A tyrosine, the only aromatic residue at the site, sits in a helix near an isoleucine-rich strand of the target, Longitudinals lacking protein-like isoform X1 from Eumalacostraca. An 85-residue minibinder is designed against this surface. All structures and binding outcomes described here are computed predictions, not measurements.

Target sequence: MSDDQQFCLRWNEFQSNMVSSFRHLREEKSFTDVTLACDGQTCKAHKMVLSACSPYFKALLELTILQENPSKHPIIILKDVPFNHLTSILEYMYAGEVNVAQAELPAFLKTAERLKVKGLAEVNQNDRQDR

Starting binder: GERTIVLIELGEDGDLIVPIEFDADDDDEDSKKEAAKAIYKAYKKIKEEGLDEDGIDFLKEVIKFLMKQFPQFKDVLEEVLEEIQ

Here is the predicted structure of the unmutated complex.
Amino acid sequence: MSDDQQFCLRWNEFQSNMVSSFRHLREEKSFTDVTLACDGQTCKAHKMVLSACSPYFKALLELTILQENPSKHPIIILKDVPFNHLTSILEYMYAGEVNVAQAELPAFLKTAERLKVKGLAEVNQNDRQDR
Amino acid sequence: GERTIVLIELGEDGDLIVPIEFDADDDDEDSKKEAAKAIYKAYKKIKEEGLDEDGIDFLKEVIKFLMKQFPQFKDVLEEVLEEIQ
């Protein structure tokens, strides 16, 4: 009778710790497995984070799986993407937020929409009115 | 050697992907021929899609980028760059 009881063991800061851990891994370039390039500049990231936050990147990275040797480190070169848009999008994907100058916001959101970045399409509706 | 896949995203909406695959760890003649062939394959793809001037200009920038990333291929990539000018 009492042998069927279960206990919930919970880590209350699990989500915040996961976010900070993935940000730290990117900052250290630990376990990064993809290189993104635009404007002749590069940065490294994790395929899992890109895929989780962008169906566009997920589809691209799936192409590398179908044709790849398991040890590949793909390079994705994006035409007509400003590097500062790319770095801001990465910051957003890893931290869940990013600061963008008001003058840059329309162009930034167009880039984020092109790359199908989850959550940024909804920014046009409510958050701009409160700012 | 380690296989390298370079995905070049083209088009105004970013819906054209041109892959360039080659062995990045070797510098023998077969690896150099493979790298050059991969670039020519991308060149043909760009021309087939009708992105000639804009796409070729971008491919030239990609080649220059690859010359920096893979110095062992610099001479062969420079030759390819001259041929598609």

The binder's first strand pairs through backbone hydrogen bonds with target Ile75, Ile77 and Lys79, and its second helix covers the same stretch. Every swap is made in the binder, and each variant is built on and compared with the best design so far, called the reference.

The binder is first altered by Glu9 to Tyr and Pro19 to Lys, and its predicted grip stays about the same. Glu9 hydrogen-bonds to target Tyr56, forms a salt bridge with Arg114 and pairs with the target strand. Tyrosine gives up these bonds and simply rests against Tyr56, while Lys19 grazes target Gln67. The contacts do not explain why this costs so little.

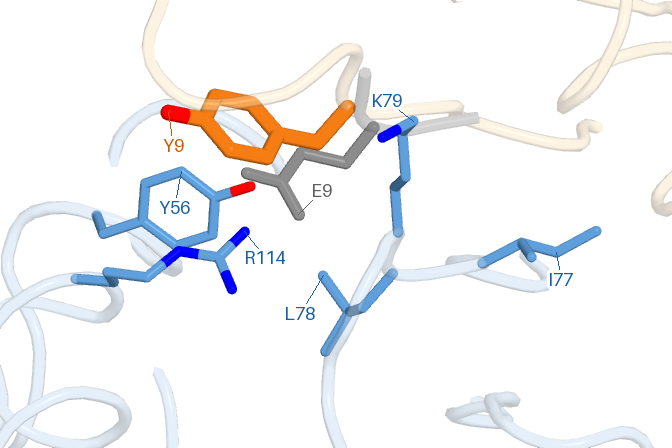
Glu9 to Tyr near target Tyr56, Lys79 and Arg114, with the old side chain gray, the new one orange and target residues blue. These views use one predicted model apiece and draw its polar contacts as dashes; the description keeps to bonds found in a majority of the models.

Swapping Ile5 to Asn, Glu9 to Asp and Glu21 to Asn seems not to matter for predicted binding. Asn5 moves from target Thr64 to Ser71 but keeps its backbone bond to Ile75. Asp9 preserves the glutamate's polar bonds, and position 21 remains at the fringe of target Gln67.

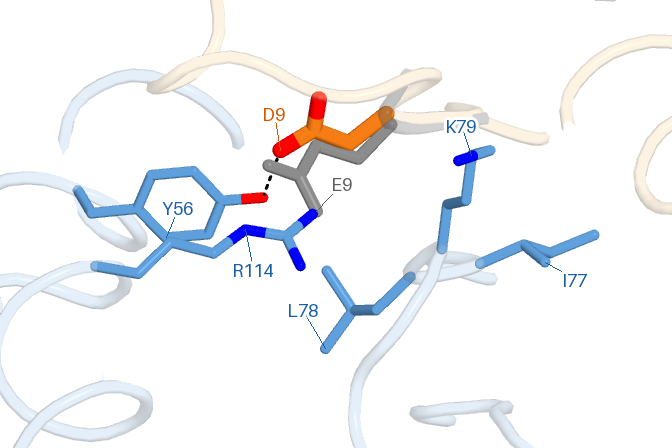
Glu9 to Asp with target Tyr56, Ile77, Lys79 and Arg114.

Carrying Glu9 to Arg and Phe65 to Tyr, the binder is expected to attach less firmly. Arg9 puts a positive charge where an acid met target Arg114, and loses the salt bridge and hydrogen bonds. Tyr65 keeps target Thr42 and Ile77 but leaves Ala37 and Ile75. The binder shifts on the target, and either swap could be responsible.

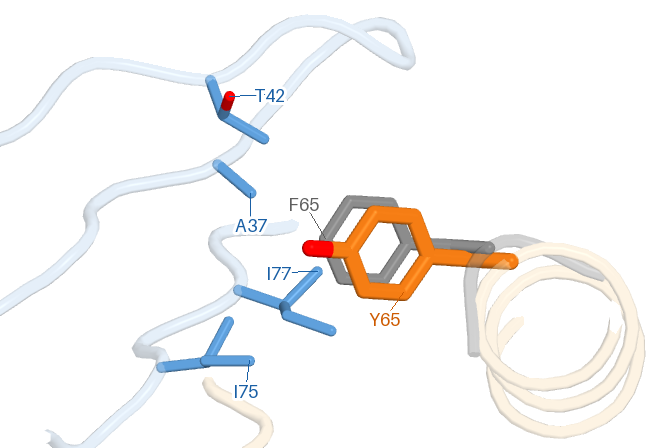
Phe65 to Tyr with target Ala37, Thr42, Ile75 and Ile77.

Relative to the reference, Leu7 to Lys with Glu21 to Tyr is predicted to disfavor complex formation. Lys7 keeps the strand pairing but loses leucine's contacts with target Leu60, Thr64 and Ile76, while Tyr21 only skims Gln67. A charged side chain probably suits this largely nonpolar patch poorly, though the swaps are not tested separately.

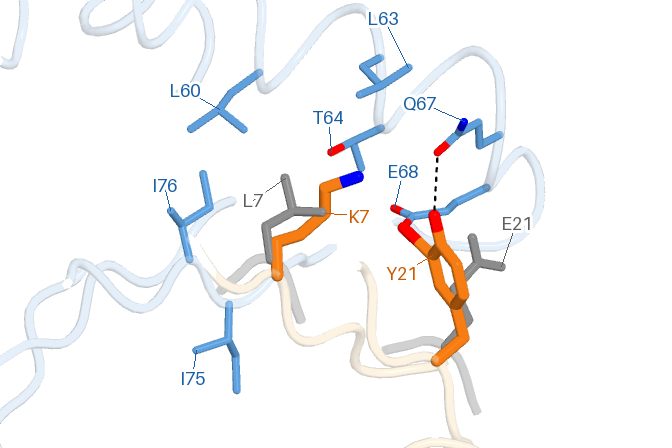
Leu7 to Lys and Glu21 to Tyr with target Leu60, Thr64, Gln67 and Ile76.

In the modelled complex, the variant with Glu2 to Gln and Glu12 to Ser binds about as favorably as the reference. Gln2 settles against target Lys72, and Ser12 makes a backbone hydrogen bond to Arg114. Both glutamates had only brushed these residues, and the new loop contacts appear to add little.

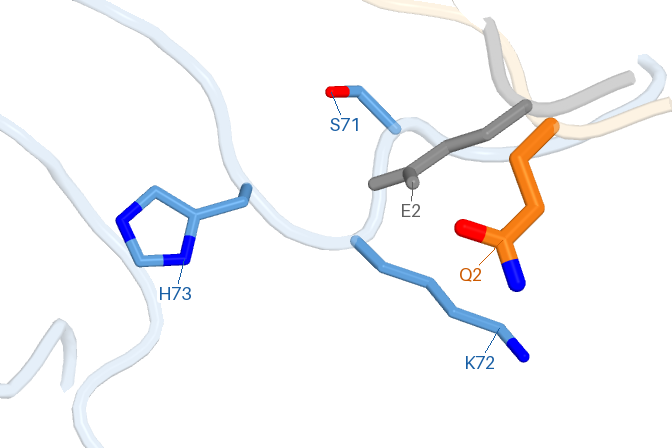
Glu2 to Gln with target Ser71, Lys72 and His73.

The Leu7 to Ile variant shows essentially unchanged predicted binding. Isoleucine trades target Leu60, Thr64 and Ile76 for Leu63 and keeps the backbone bonds, so one hydrophobic contact may be standing in for others.

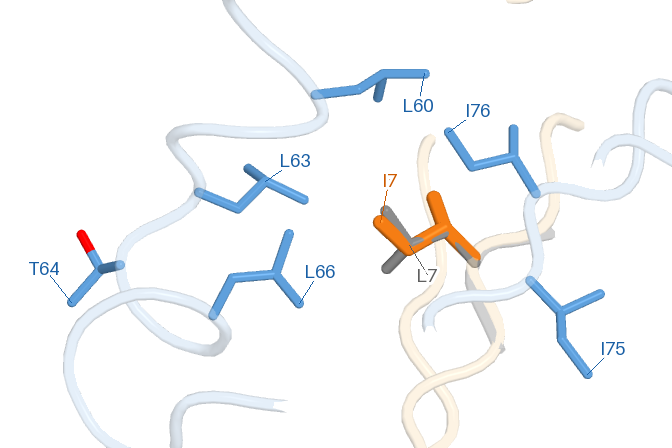
Leu7 to Ile with target Leu60, Leu63, Thr64 and Ile76.

Shortening Ile5 to Val leaves the computed grip much as it was. Valine no longer reaches target Thr64 but still bonds to the Ile75 backbone, which suggests that the side-chain contact is dispensable. The starting design remains the reference.

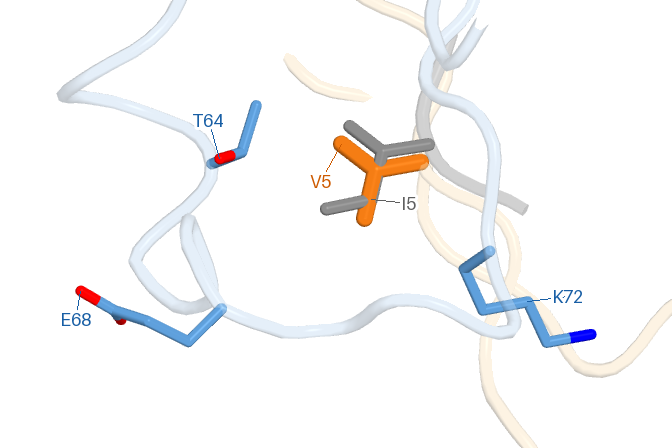
Ile5 to Val with target Thr64, Glu68 and Lys72.

On its own, Glu9 to Asp seems to help predicted binding, and this variant becomes the reference. Aspartate loses contact with target Leu78 but retains the Tyr56 hydrogen bond, the Arg114 salt bridge and the strand pairing. A shorter acid may make the same bonds with less flexibility to give up. Its earlier companions, Asn5 and Asn21, may have masked the gain.

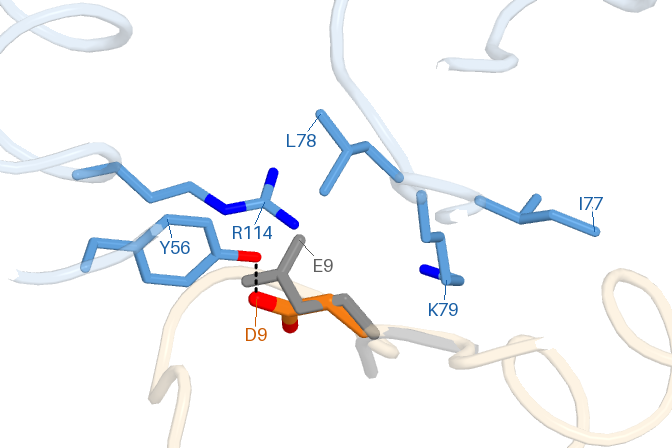
Glu9 to Asp with target Tyr56, Leu78, Lys79 and Arg114.

With Ile5 to Asn, Leu10 to Glu and Ile17 to Tyr, the binder is expected to attach far less firmly. Asn5 leaves target Thr64 and Gln67 for Ser71, and Glu10, despite its opposite charge, hardly meets the Lys79 that leucine lay against. Tyr17 abandons target Leu60 to hydrogen-bond with Gln67. Nonpolar contact is lost at each position, a plausible cause that cannot be pinned on one swap.

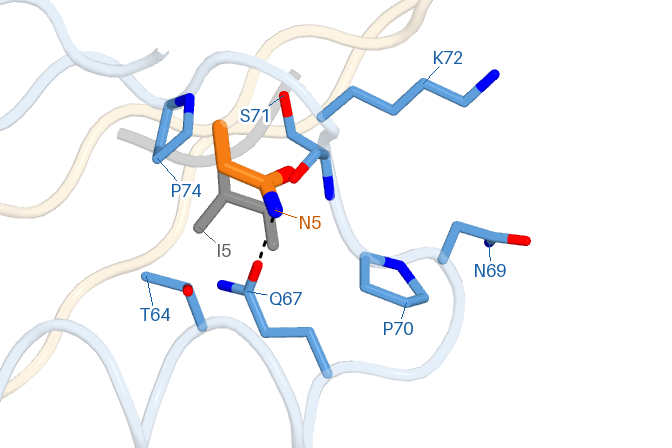
Ile5 to Asn with target Thr64, Gln67, Ser71 and Pro74.

Together, Glu2 to Tyr, Ile17 to Val and Phe65 to Asn are predicted to disfavor the complex strongly. Tyr2 makes no lasting contact, Val17 scarcely reaches target Leu60, and small, polar Asn65 lets go of Ala37, Thr42 and Ile77. The binder shifts, as it did with Tyr65, hinting that the phenylalanine helps hold it in place.

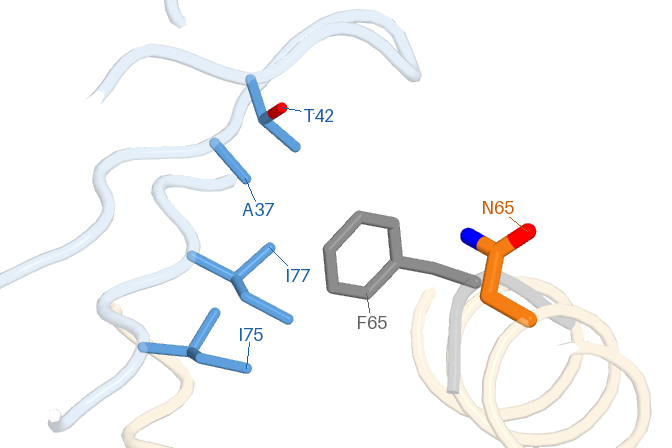
Phe65 to Asn with target Ala37, Thr42, Ile75 and Ile77.

The variant with Thr4 to Val and Leu10 to Phe binds more favorably in the model and becomes the reference. Val4 stays at the margin of target Ile75, and Phe10 lies against Lys79 as leucine did. Valine suits a strand, and a ring can cover lysine's hydrocarbon stem, but the contacts change too little to explain the gain.

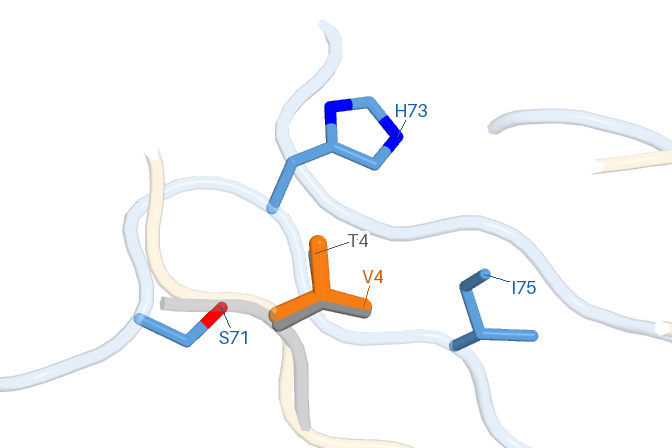
Thr4 to Val with target Ser71, His73 and Ile75.

The variant combining Val6 to Ile, Ile8 to Val and Ser31 to Ala shows improved predicted binding and takes over as the reference. Ile6 keeps target Ile75 and Ile77, Val8 sits against Ile77 more closely than its predecessor, and Ala31 is away from the interface. The strand may fit better, even though binder Leu7 loses target Ile76, but no swap can be credited alone.

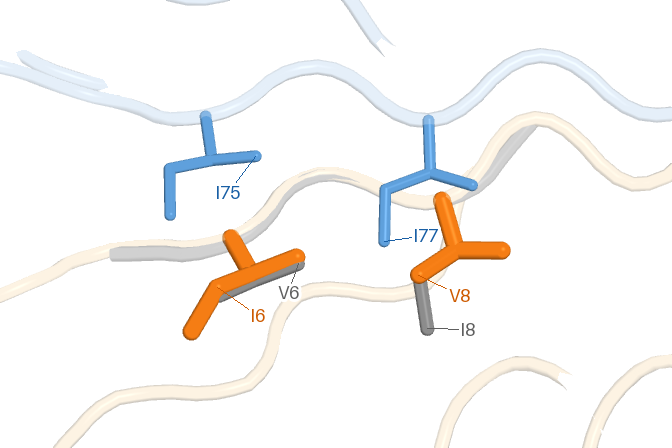
Val6 to Ile and Ile8 to Val with target Ile75 and Ile77.

Altering Ile5 to Leu and Asp30 to Glu keeps the modelled grip about level. In this reference Ile5 touches target Thr64, Gln67, Ser71 and Pro74, whereas leucine retains only Thr64 and the backbone bond to Ile75. Position 30 has no steady contact in either form.

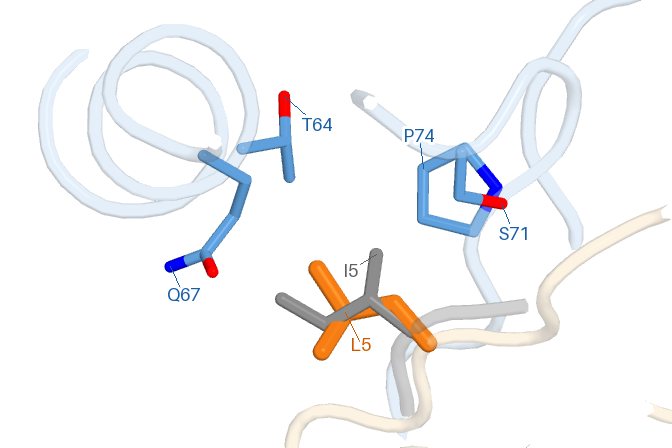
Ile5 to Leu with target Thr64, Gln67, Ser71 and Pro74.

Returning Val8 to Ile and Phe10 to Leu seems to hurt predicted binding severely. Ile8 draws away from target Ile77, and binder Asp54 loses its salt bridge to Lys79 as well as its proximity to the like-charged Asp80. Leu10 actually contacts Lys79 more than Phe10 does in this reference, so the loss may reflect the fit of the surrounding region.

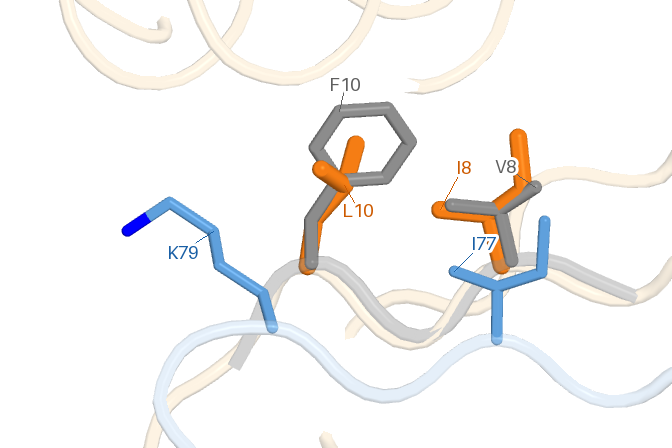
Phe10 to Leu and Val8 to Ile with target Ile77 and Lys79.

Carrying Glu2 to Lys and Leu7 to Ile, the binder is expected to attach less firmly. Lys2 loses the faint contact with target Lys72, while Ile7 keeps Leu60 and adds Leu63. Since Ile7 alone was neutral earlier, repulsion between the lysines is a possible, unproven cause.

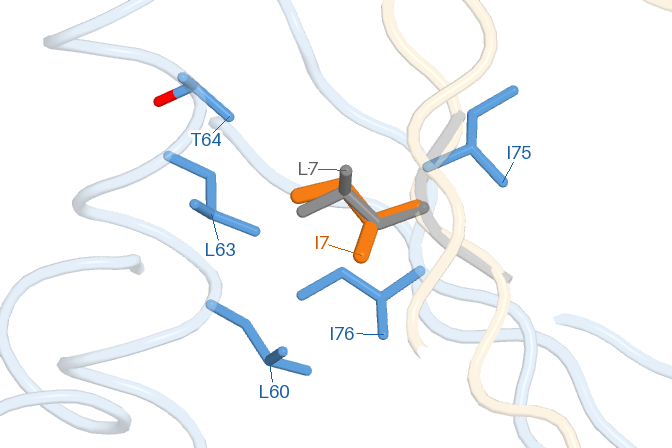
Leu7 to Ile with target Leu60, Leu63, Thr64 and Ile76.

Relative to the reference, Ile5 to Leu, Leu7 to Ile and Leu59 to Phe leave predicted complex formation largely unaffected. Among side-chain contacts, Leu5 keeps only target Thr64, Ile7 adds Ile76 to Leu60, and Phe59 makes none. Binder Arg3 loses a backbone hydrogen bond to target Ser71, but the strand pairing holds.

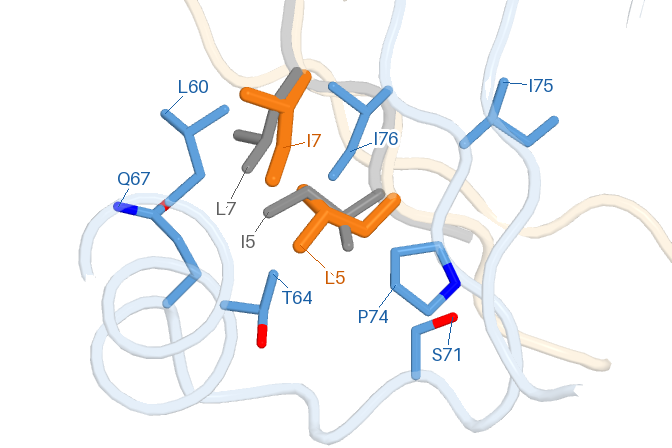
Ile5 to Leu and Leu7 to Ile with target Leu60, Thr64, Ser71 and Ile76.

The variant with only Ile5 to Leu binds about as favorably as the reference in the model. It sheds target Gln67, Ser71 and Pro74 while keeping Thr64 and the Ile75 backbone bond, so those outer contacts appear to count for little.

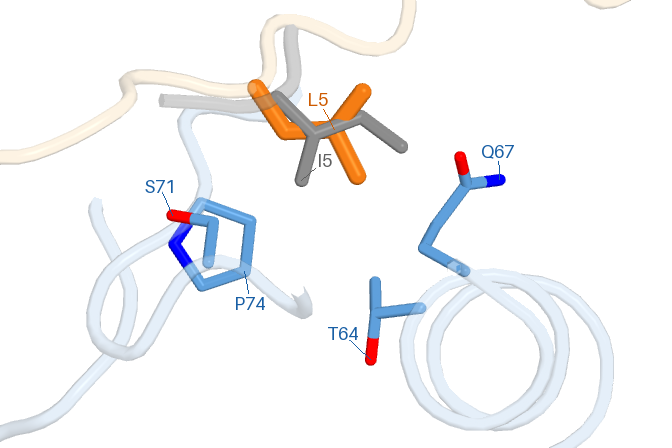
Ile5 to Leu with target Thr64, Gln67, Ser71 and Pro74.

The best design therefore carries Thr4 to Val, Val6 to Ile, Ile8 to Val, Glu9 to Asp, Leu10 to Phe and Ser31 to Ala. It is predicted to bind far better than the start, and its interface is modelled with confidence.

Best design: GERVIILVDFGEDGDLIVPIEFDADDDDEDAKKEAAKAIYKAYKKIKEEGLDEDGIDFLKEVIKFLMKQFPQFKDVLEEVLEEIQ

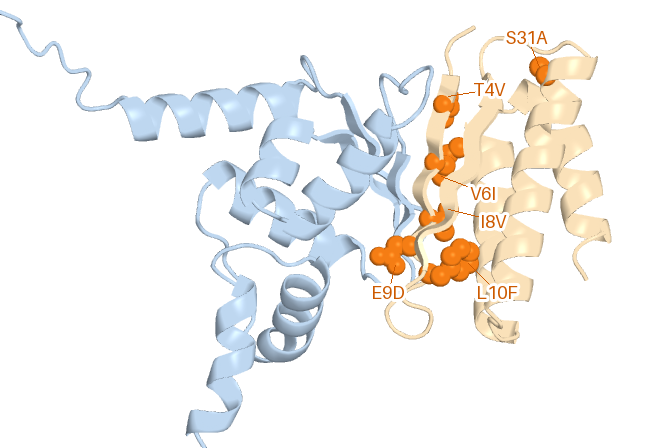
The whole final complex, with the target pale blue, the binder pale orange and side chains that differ from the start shown as orange spheres.

Against this target, the predictions favor a binder strand that pairs through positions 5, 7 and 9 with target Ile75, Ile77 and Lys79. Binder Ile6, Val8, Phe58, Val62, Phe65 and Phe70 together cover the two target isoleucines with nonpolar side chains, while Leu7 and Ile17 meet target Leu60. Position 9 does best with a short acid that reaches target Tyr56 and Arg114, and binder Asp54 supplies a salt bridge to Lys79. Val8 with Phe10 is preferred to isoleucine with leucine. Position 5 accepts isoleucine, leucine or valine, and position 7 leucine or isoleucine.

The predictions discourage a positive charge at positions 2, 7 or 9, an acid at 10, and replacement of Ile17 or Phe65. Each of these cautions is tentative, because the swaps behind it appear only in combination with others.